The starting design is an antibody Fv set against a Burkholderia phage tail protein. The effects described here, structures and outcomes alike, come from computational prediction and may not hold in real binding.

Target: MNKEQIFAAITPATHQEPIKALGGAKLRFKELSGDARESLTRNMGDDFSNARFEALVVVSTVVDDRDNPMFTLDDVAALRKSRATAISEMAAVSMRINNIGAAAEADAAKN

Starting design: VH: QVQLLESGAELARPGASVKLSCKASGYTFTNFFMQWVRQRPGQGLEWIGAILINFGYIRYSQKFKGKATLTADTSSSTASMQLSSLASEDSAVYYCARQGYGIDYWGQGTSVTVSS VL: DIQMTQSPSSLSASLGGKVTITCKANQDIYSYLAWYQHKPGKGPRLLIYYASKLQSGISSRFSGSGSGRDYSFSISNLEPEDAATYYCLQTYNDPSTFGGGTKLEIK

Modelled complex:
Amino acid sequence: MNKEQIFAAITPATHQEPIKALGGAKLRFKELSGDARESLTRNMGDDFSNARFEALVVVSTVVDDRDNPMFTLDDVAALRKSRATAISEMAAVSMRINNIGAAAEADAAKN
Amino acid sequence: QVQLLESGAELARPGASVKLSCKASGYTFTNFFMQWVRQRPGQGLEWIGAILINFGYIRYSQKFKGKATLTADTSSSTASMQLSSLASEDSAVYYCARQGYGIDYWGQGTSVTVSS
Amino acid sequence: DIQMTQSPSSLSASLGGKVTITCKANQDIYSYLAWYQHKPGKGPRLLIYYASKLQSGISSRFSGSGSGRDYSFSISNLEPEDAATYYCLQTYNDPSTFGGGTKLEIK
Repeated sequence: MNKEQIFAAITPATHQEPIKALGGAKLRFKELSGDARESLTRNMGDDFSNARFEALVVVSTVVDDRDNPMFTLDDVAALRKSRATAISEMAAVSMRINNIGAAAEADAAKN
Repeated sequence: QVQLLESGAELARPGASVKLSCKASGYTFTNFFMQWVRQRPGQGLEWIGAILINFGYIRYSQKFKGKATLTADTSSSTASMQLSSLASEDSAVYYCARQGYGIDYWGQGTSVTVSS
Repeated sequence: DIQMTQSPSSLSASLGGKVTITCKANQDIYSYLAWYQHKPGKGPRLLIYYASKLQSGISSRFSGSGSGRDYSFSISNLEPEDAATYYCLQTYNDPSTFGGGTKLEIK
């Protein structure tokens, strides 16, 4: 496997998932690059809560049709005050595709 | 199956340090927050801090900054907490716990007793 | 810090009965609230998360509800093994904080 094949294989992918809380509307979720993981950690800072982590992981992963971010850091406050079940559903997809938490573990358990 | 096995009881003198360990099995250790919580005799539960290894992220409750130090060893799937400058107020049962959608799996607890 | 006021601090109930425990936050926590069962010598057990979601493997005799600042937890058809201390936990703001606990005795 050469350098070019390696880079192609490790390029962050985009996943399309229906979201029940949005009436089944499909959202696009991009895997976190190394830089995006560093940014997420930096934005978490010293202020940890489950609500804040979920909002930040959604902001860091949800993209539009052109793979541009759907949300910015300015949206975090509004996301944290939105229906918890809707934000939680979106965050669960974000975490699963990035191997965070229970959903990713269930997919990997028998491999 | 998810299991968190904590180290054995500690007896320490005031001013000493102890290191508590929590060996995880049944899941991918680096993918989950590990939380630490304590319960002093006759008191409720207090959150201490959390670590998420694959993001290099560690957070402490302000009360426990300088008191607790969280680390983890991925080769042994073991989370650790060092408690420093122990005082009688630090006598408690200390729990490690994994974060799923909530804090879903807990260790059995490690008793720390600080006495002269 | 978000203060969680849990009531009552203790209660007694009969087998087969129903109990309700409340937690009130000093600010809105937008349903970022969990309920735990704790028995001596064991780690706490997650029962309910996001205020009303039942944890996998937990009996539907346990339920949660509420929004804003005011949250409730109920156990129906009480069994002897329900004797324990119950805690709420908010995870909306840092630091995460527990309620003071409710000791449930089954008579």

Binder residues are marked HC (heavy chain) or LC (light chain) and numbered sequentially along each chain; unmarked residues are the target's. The HC covers the helix from Arg37 to Met44 and the loop around Gly101. The LC lies against helical Ala51, Glu54 and Ala84, and both chains meet at the loop carrying Phe48.

The first trial changes HC Thr28 to Leu and LC Asp94 to Asn. The threonine grazes Glu105, while the aspartate lies against Phe48 and the like-charged Asp47. The pair leaves a stronger predicted binder and becomes the baseline. HC Leu28 packs against Glu105, and LC Asn94 hydrogen bonds to Asp47, plausibly replacing repulsion with attraction.

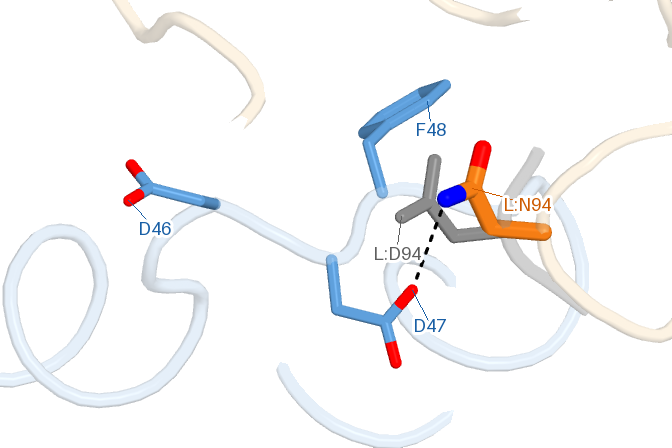
LC Asp94 to Asn near Asp47 and Phe48, with the old side chain gray, the new one orange and target residues blue. Each close-up shows one of several predicted models, with close polar atoms joined by dashes; the text counts only contacts that most of the models share.

Next come HC Gln35 to Ala, HC Asn54 to Gly and HC Tyr57 to Ser, at positions touching Phe48, Arg37, and Thr41 and Met44, respectively. Predicted binding gets much worse. The alanine and glycine lose contact, and the serine reaches Gly45 and Phe48 instead. Shrinking all three probably leaves the helix poorly covered.

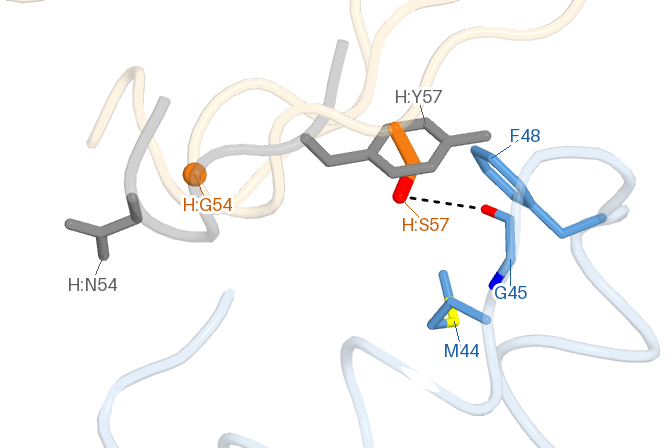
HC Tyr57 to Ser and HC Asn54 to Gly with Met44, Gly45 and Phe48, the old binder overlaid on the new pose.

Trial 3 combines HC Gly26 to Phe, HC Leu28 to Phe and LC Tyr30 to Arg. The HC positions border Glu105, and the tyrosine rests on Lys81. In silico, affinity declines. Neither phenylalanine finds a steady partner, and although the arginine bonds to the backbone of Lys81, it may pay for bringing positive charges together.

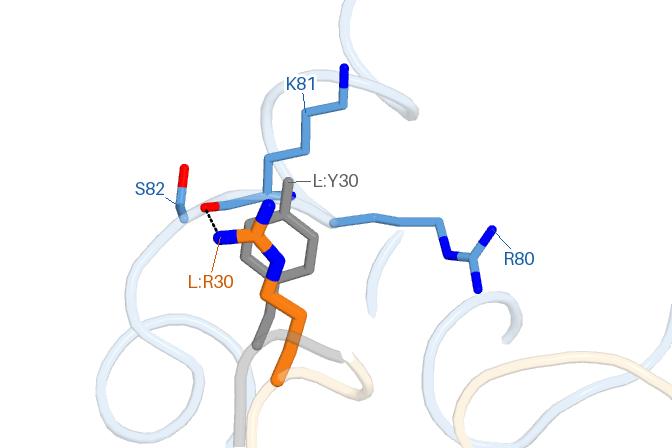
LC Tyr30 to Arg beside Arg80, Lys81 and Ser82.

Trial 4 makes HC Asn31 to Leu and LC Thr91 to Lys. Their backbones hydrogen bond to Gly101 and to Asn50 and Ala51, respectively, and the asparagine also touches Asn99. These substitutions compromise predicted affinity. The backbone bonds survive and both side chains add packing, so the contacts don't explain the decline.

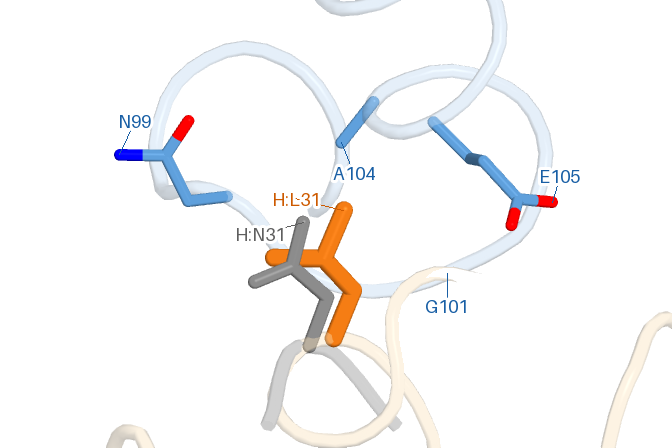
HC Asn31 to Leu with Asn99, Gly101, Ala104 and Glu105.

Trial 5 returns HC Leu28 to Thr, beside Glu105, and changes LC Tyr32 to Glu. That tyrosine packs against Ala51, Ala84 and Glu54, and hydrogen bonds to the last. The result is a much weaker predicted binder. The threonine bonds to Glu105 and the glutamate to Asn50, but the new acid also sits near Glu54, where repulsion is likely.

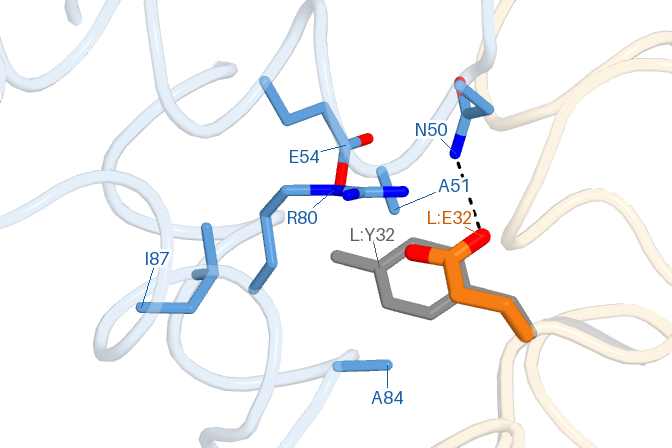
LC Tyr32 to Glu among Asn50, Ala51, Glu54 and Ala84.

In trial 6, HC Tyr101 to Pro replaces a ring on Ala102 and Ala103, and LC Tyr30 to Trp replaces one on Lys81. Modelled binding stays about where it was, and so does the baseline. Tryptophan keeps the Lys81 contact while proline only brushes Asn50, suggesting that HC Tyr101 contributes little.

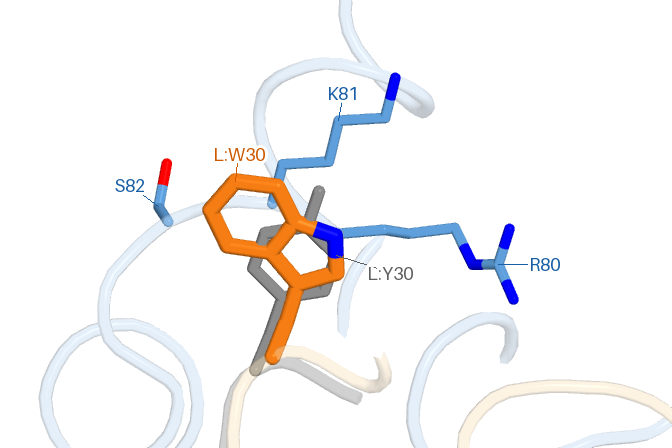
LC Tyr30 to Trp beside Arg80, Lys81 and Ser82.

Trial 7 pairs LC Tyr32 to Val with LC Tyr50 to Asp. Both tyrosines hydrogen bond to Glu54; the first also covers Ala51 and Ala84, the second Ser88. Computed affinity falls steeply. The replacements hardly reach the target, apparently too short to span the gap, and neither bonds to Glu54.

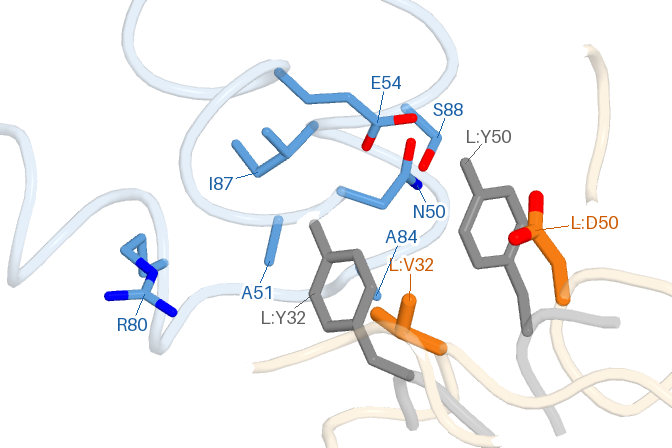
LC Tyr32 to Val and LC Tyr50 to Asp with Ala51, Glu54, Ala84 and Ser88.

Trial 8 introduces HC Phe55 to Tyr, in a niche formed by Leu32, Arg37, Leu40 and Ile100, and LC Tyr30 to Asp, on Lys81. Predicted affinity is badly compromised. The new tyrosine keeps the packing and bonds to the backbone of Asn98, while the aspartate only skims the surface. Lost cover on Lys81 or a hydroxyl in a largely nonpolar niche could be responsible.

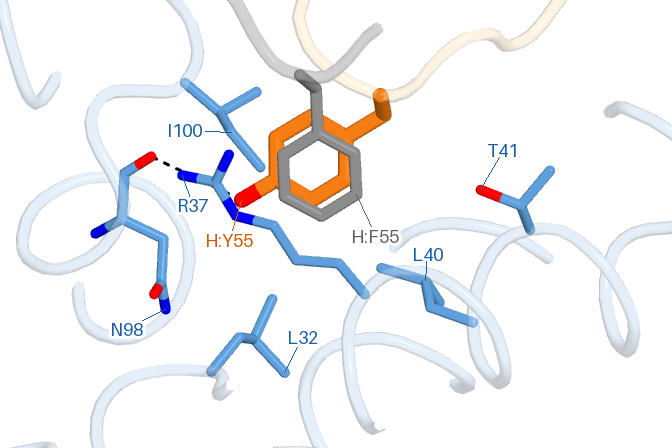
HC Phe55 to Tyr with Leu32, Arg37, Leu40, Asn98 and Ile100.

Trial 9 brings HC Tyr57 to Phe, HC Tyr101 to Arg and LC Asn94 to Ser. The old residues touch Thr41 and Met44, Ala102 and Ala103, and Asp47, respectively. The trio makes a stronger predicted binder and is carried forward. HC Phe57 packs on Met44 and Phe48, and LC Ser94 bonds to the backbone of Phe48, while the arginine has no steady contact. A closer fit around Phe48 may explain the gain.

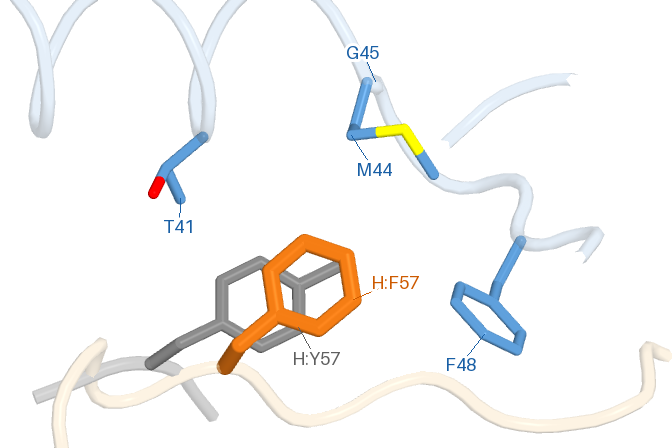
HC Tyr57 to Phe with Thr41, Met44, Gly45 and Phe48.

Trial 10 tests LC Tyr30 to His, on Lys81, with LC Tyr32 to Val, over Ala51 and Ala84. Binding is expected to get much worse. Histidine keeps its contact and bonds to the Lys81 backbone, but valine reaches only Ala51. Losing the ring that bridges two helices seems the likelier cause.

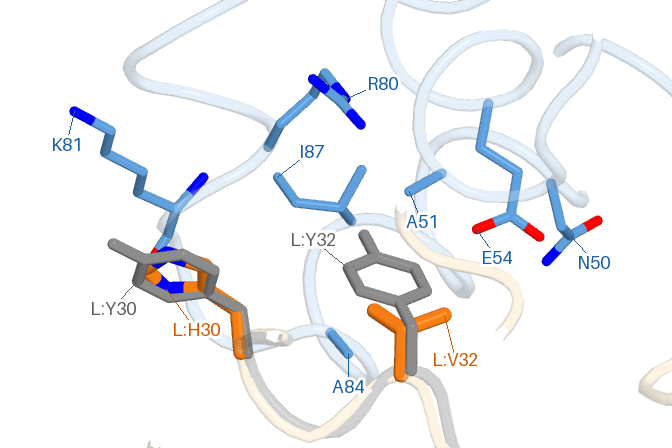
LC Tyr32 to Val and LC Tyr30 to His with Ala51, Lys81 and Ala84.

Trial 11 combines HC Phe55 to Glu in the Leu40 niche, HC Arg59 to Tyr and LC Tyr32 to Leu over the two alanines. The arginine bonds to the backbones of Thr41 and Gly45. In silico, affinity drops sharply. The glutamate loses contact, the tyrosine packs from Met44 to Phe48 without those bonds, and the leucine misses Ala84. Any of these could be costly.

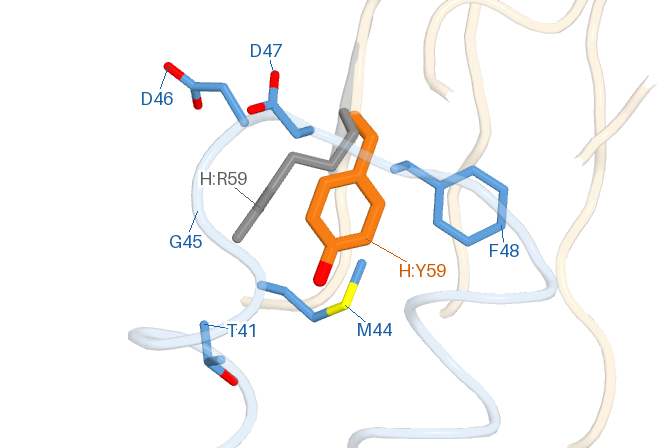
HC Arg59 to Tyr with Thr41, Met44, Gly45, Asp46 and Phe48.

In trial 12, HC Asn54 to Thr, at a residue bonded to Arg37 and Asn99, accompanies LC Tyr32 to Glu, over Ala51 and Ala84. Predicted affinity suffers heavily. The threonine keeps only the Arg37 bond, and the glutamate again lands near Glu54. The same steep fall with a different partner points toward the glutamate.

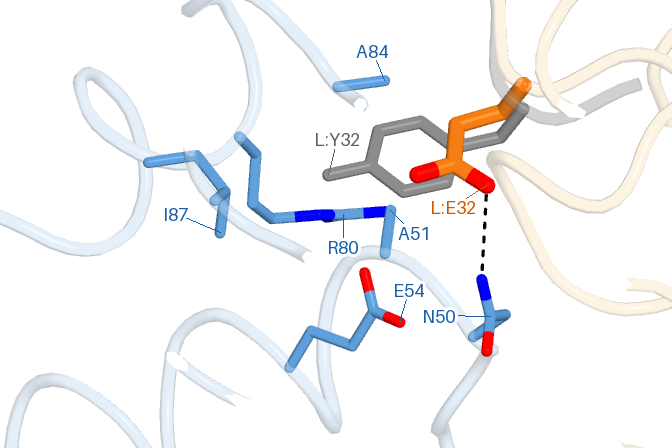
LC Tyr32 to Glu among Asn50, Ala51, Glu54 and Ala84.

Trial 13 changes LC Thr91 to Pro, where the backbone bonds to Asn50 and Ala51, and LC Asn93 to Ile, where the side chain bonds to Arg80. This leaves a weaker predicted binder. Proline preserves the backbone bonds, but isoleucine cannot replace the amide's bond to Arg80, a plausible source of the loss.

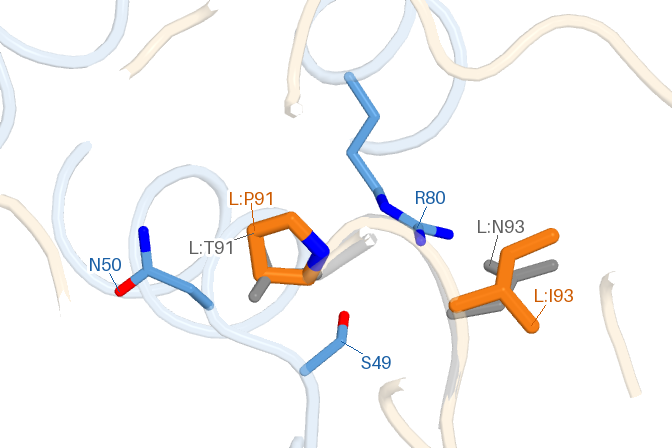
LC Thr91 to Pro and LC Asn93 to Ile with Ser49, Asn50 and Arg80.

Trial 14 makes HC Leu28 to Val, now beside Ala104 and Asp107, and HC Phe33 to Met, against Phe48 and Phe53. Predicted binding holds about level, and the baseline stands. Valine loses contact and methionine keeps only Phe48, so the lost contacts appear dispensable.

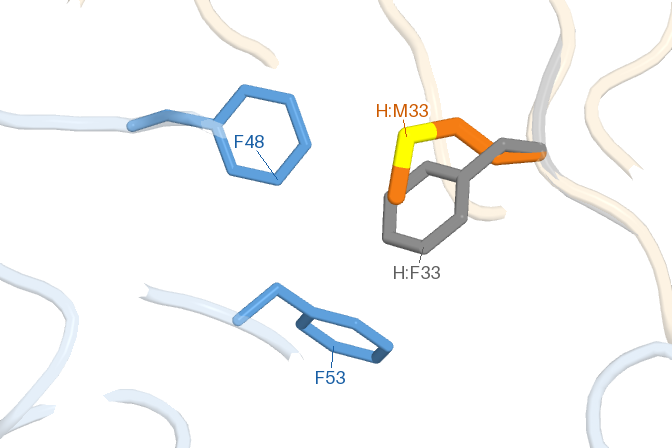
HC Phe33 to Met with Phe48 and Phe53.

Trial 15 tries HC Gly102 to Phe and LC Ser96 to Leu, neither in steady contact beforehand. Computed affinity improves, giving a new baseline. The leucine packs against Phe48 and Ser49, probably filling spare room. The phenylalanine only grazes Asn50 but may reposition neighboring HC Arg101, which now bonds to Asn50 and Ser88.

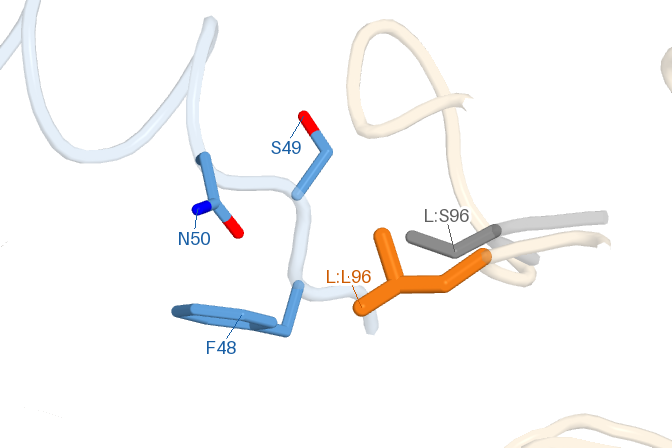
LC Ser96 to Leu with Phe48, Ser49 and Asn50.

Trial 16 introduces HC Phe32 to Leu, on Gly101 and Ala102, and HC Gln99 to Tyr, at the fringe of Phe48 and Asn50. Predicted affinity is reduced. The tyrosine gains packing on Asn50, but the leucine gives up Ala102 and HC Arg101 loses its packing on Ala92 and Met95, which may outweigh that gain.

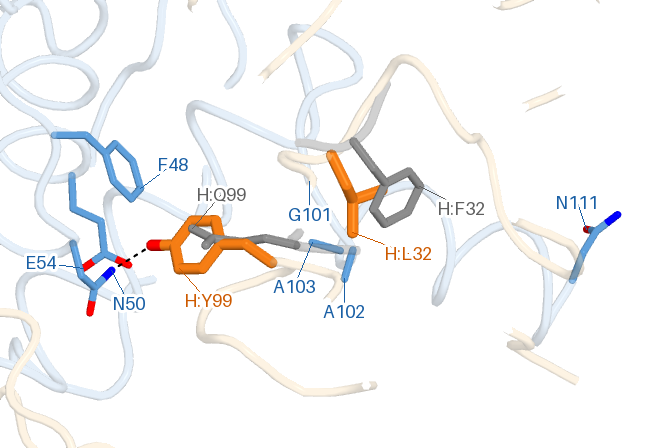
HC Phe32 to Leu and HC Gln99 to Tyr with Phe48, Asn50, Gly101 and Ala102.

The best design is that of trial 15, with a confidently modelled interface and far better predicted binding than the start. It carries HC Leu28, Phe57, Arg101 and Phe102, and LC Ser94 and Leu96.

Final design: VH: QVQLLESGAELARPGASVKLSCKASGYLFTNFFMQWVRQRPGQGLEWIGAILINFGFIRYSQKFKGKATLTADTSSSTASMQLSSLASEDSAVYYCARQGRFIDYWGQGTSVTVSS VL: DIQMTQSPSSLSASLGGKVTITCKANQDIYSYLAWYQHKPGKGPRLLIYYASKLQSGISSRFSGSGSGRDYSFSISNLEPEDAATYYCLQTYNSPLTFGGGTKLEIK

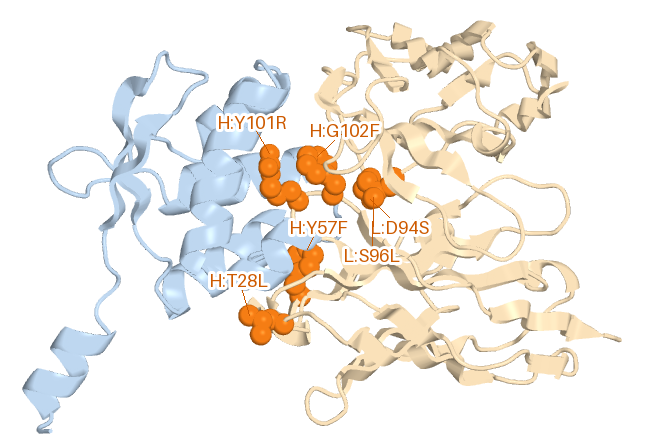
The final complex, target pale blue and binder pale orange, with side chains that differ from the start as orange spheres.

Since substitutions always came in groups, the lessons for single positions are inferences. The predictions favor nonpolar packing around Met44 and Phe48, from HC Phe57 and LC Leu96, with a small neutral polar residue at LC 94. They favor phenylalanine at HC 55 in the Leu40 niche, a large aromatic at LC 30 on Lys81, and tyrosines at LC 32 and LC 50 near Glu54. Every variant that replaces LC Tyr32 fares much worse.

The hydrogen bonding of HC Asn54, HC Arg59 and LC Asn93 looks worth keeping, while HC 28 and HC 33 seem more forgiving. What the predictions disfavor is an acid facing Asp47 or Glu54, a polar group in the Leu40 niche, and short side chains where a ring spans two helices.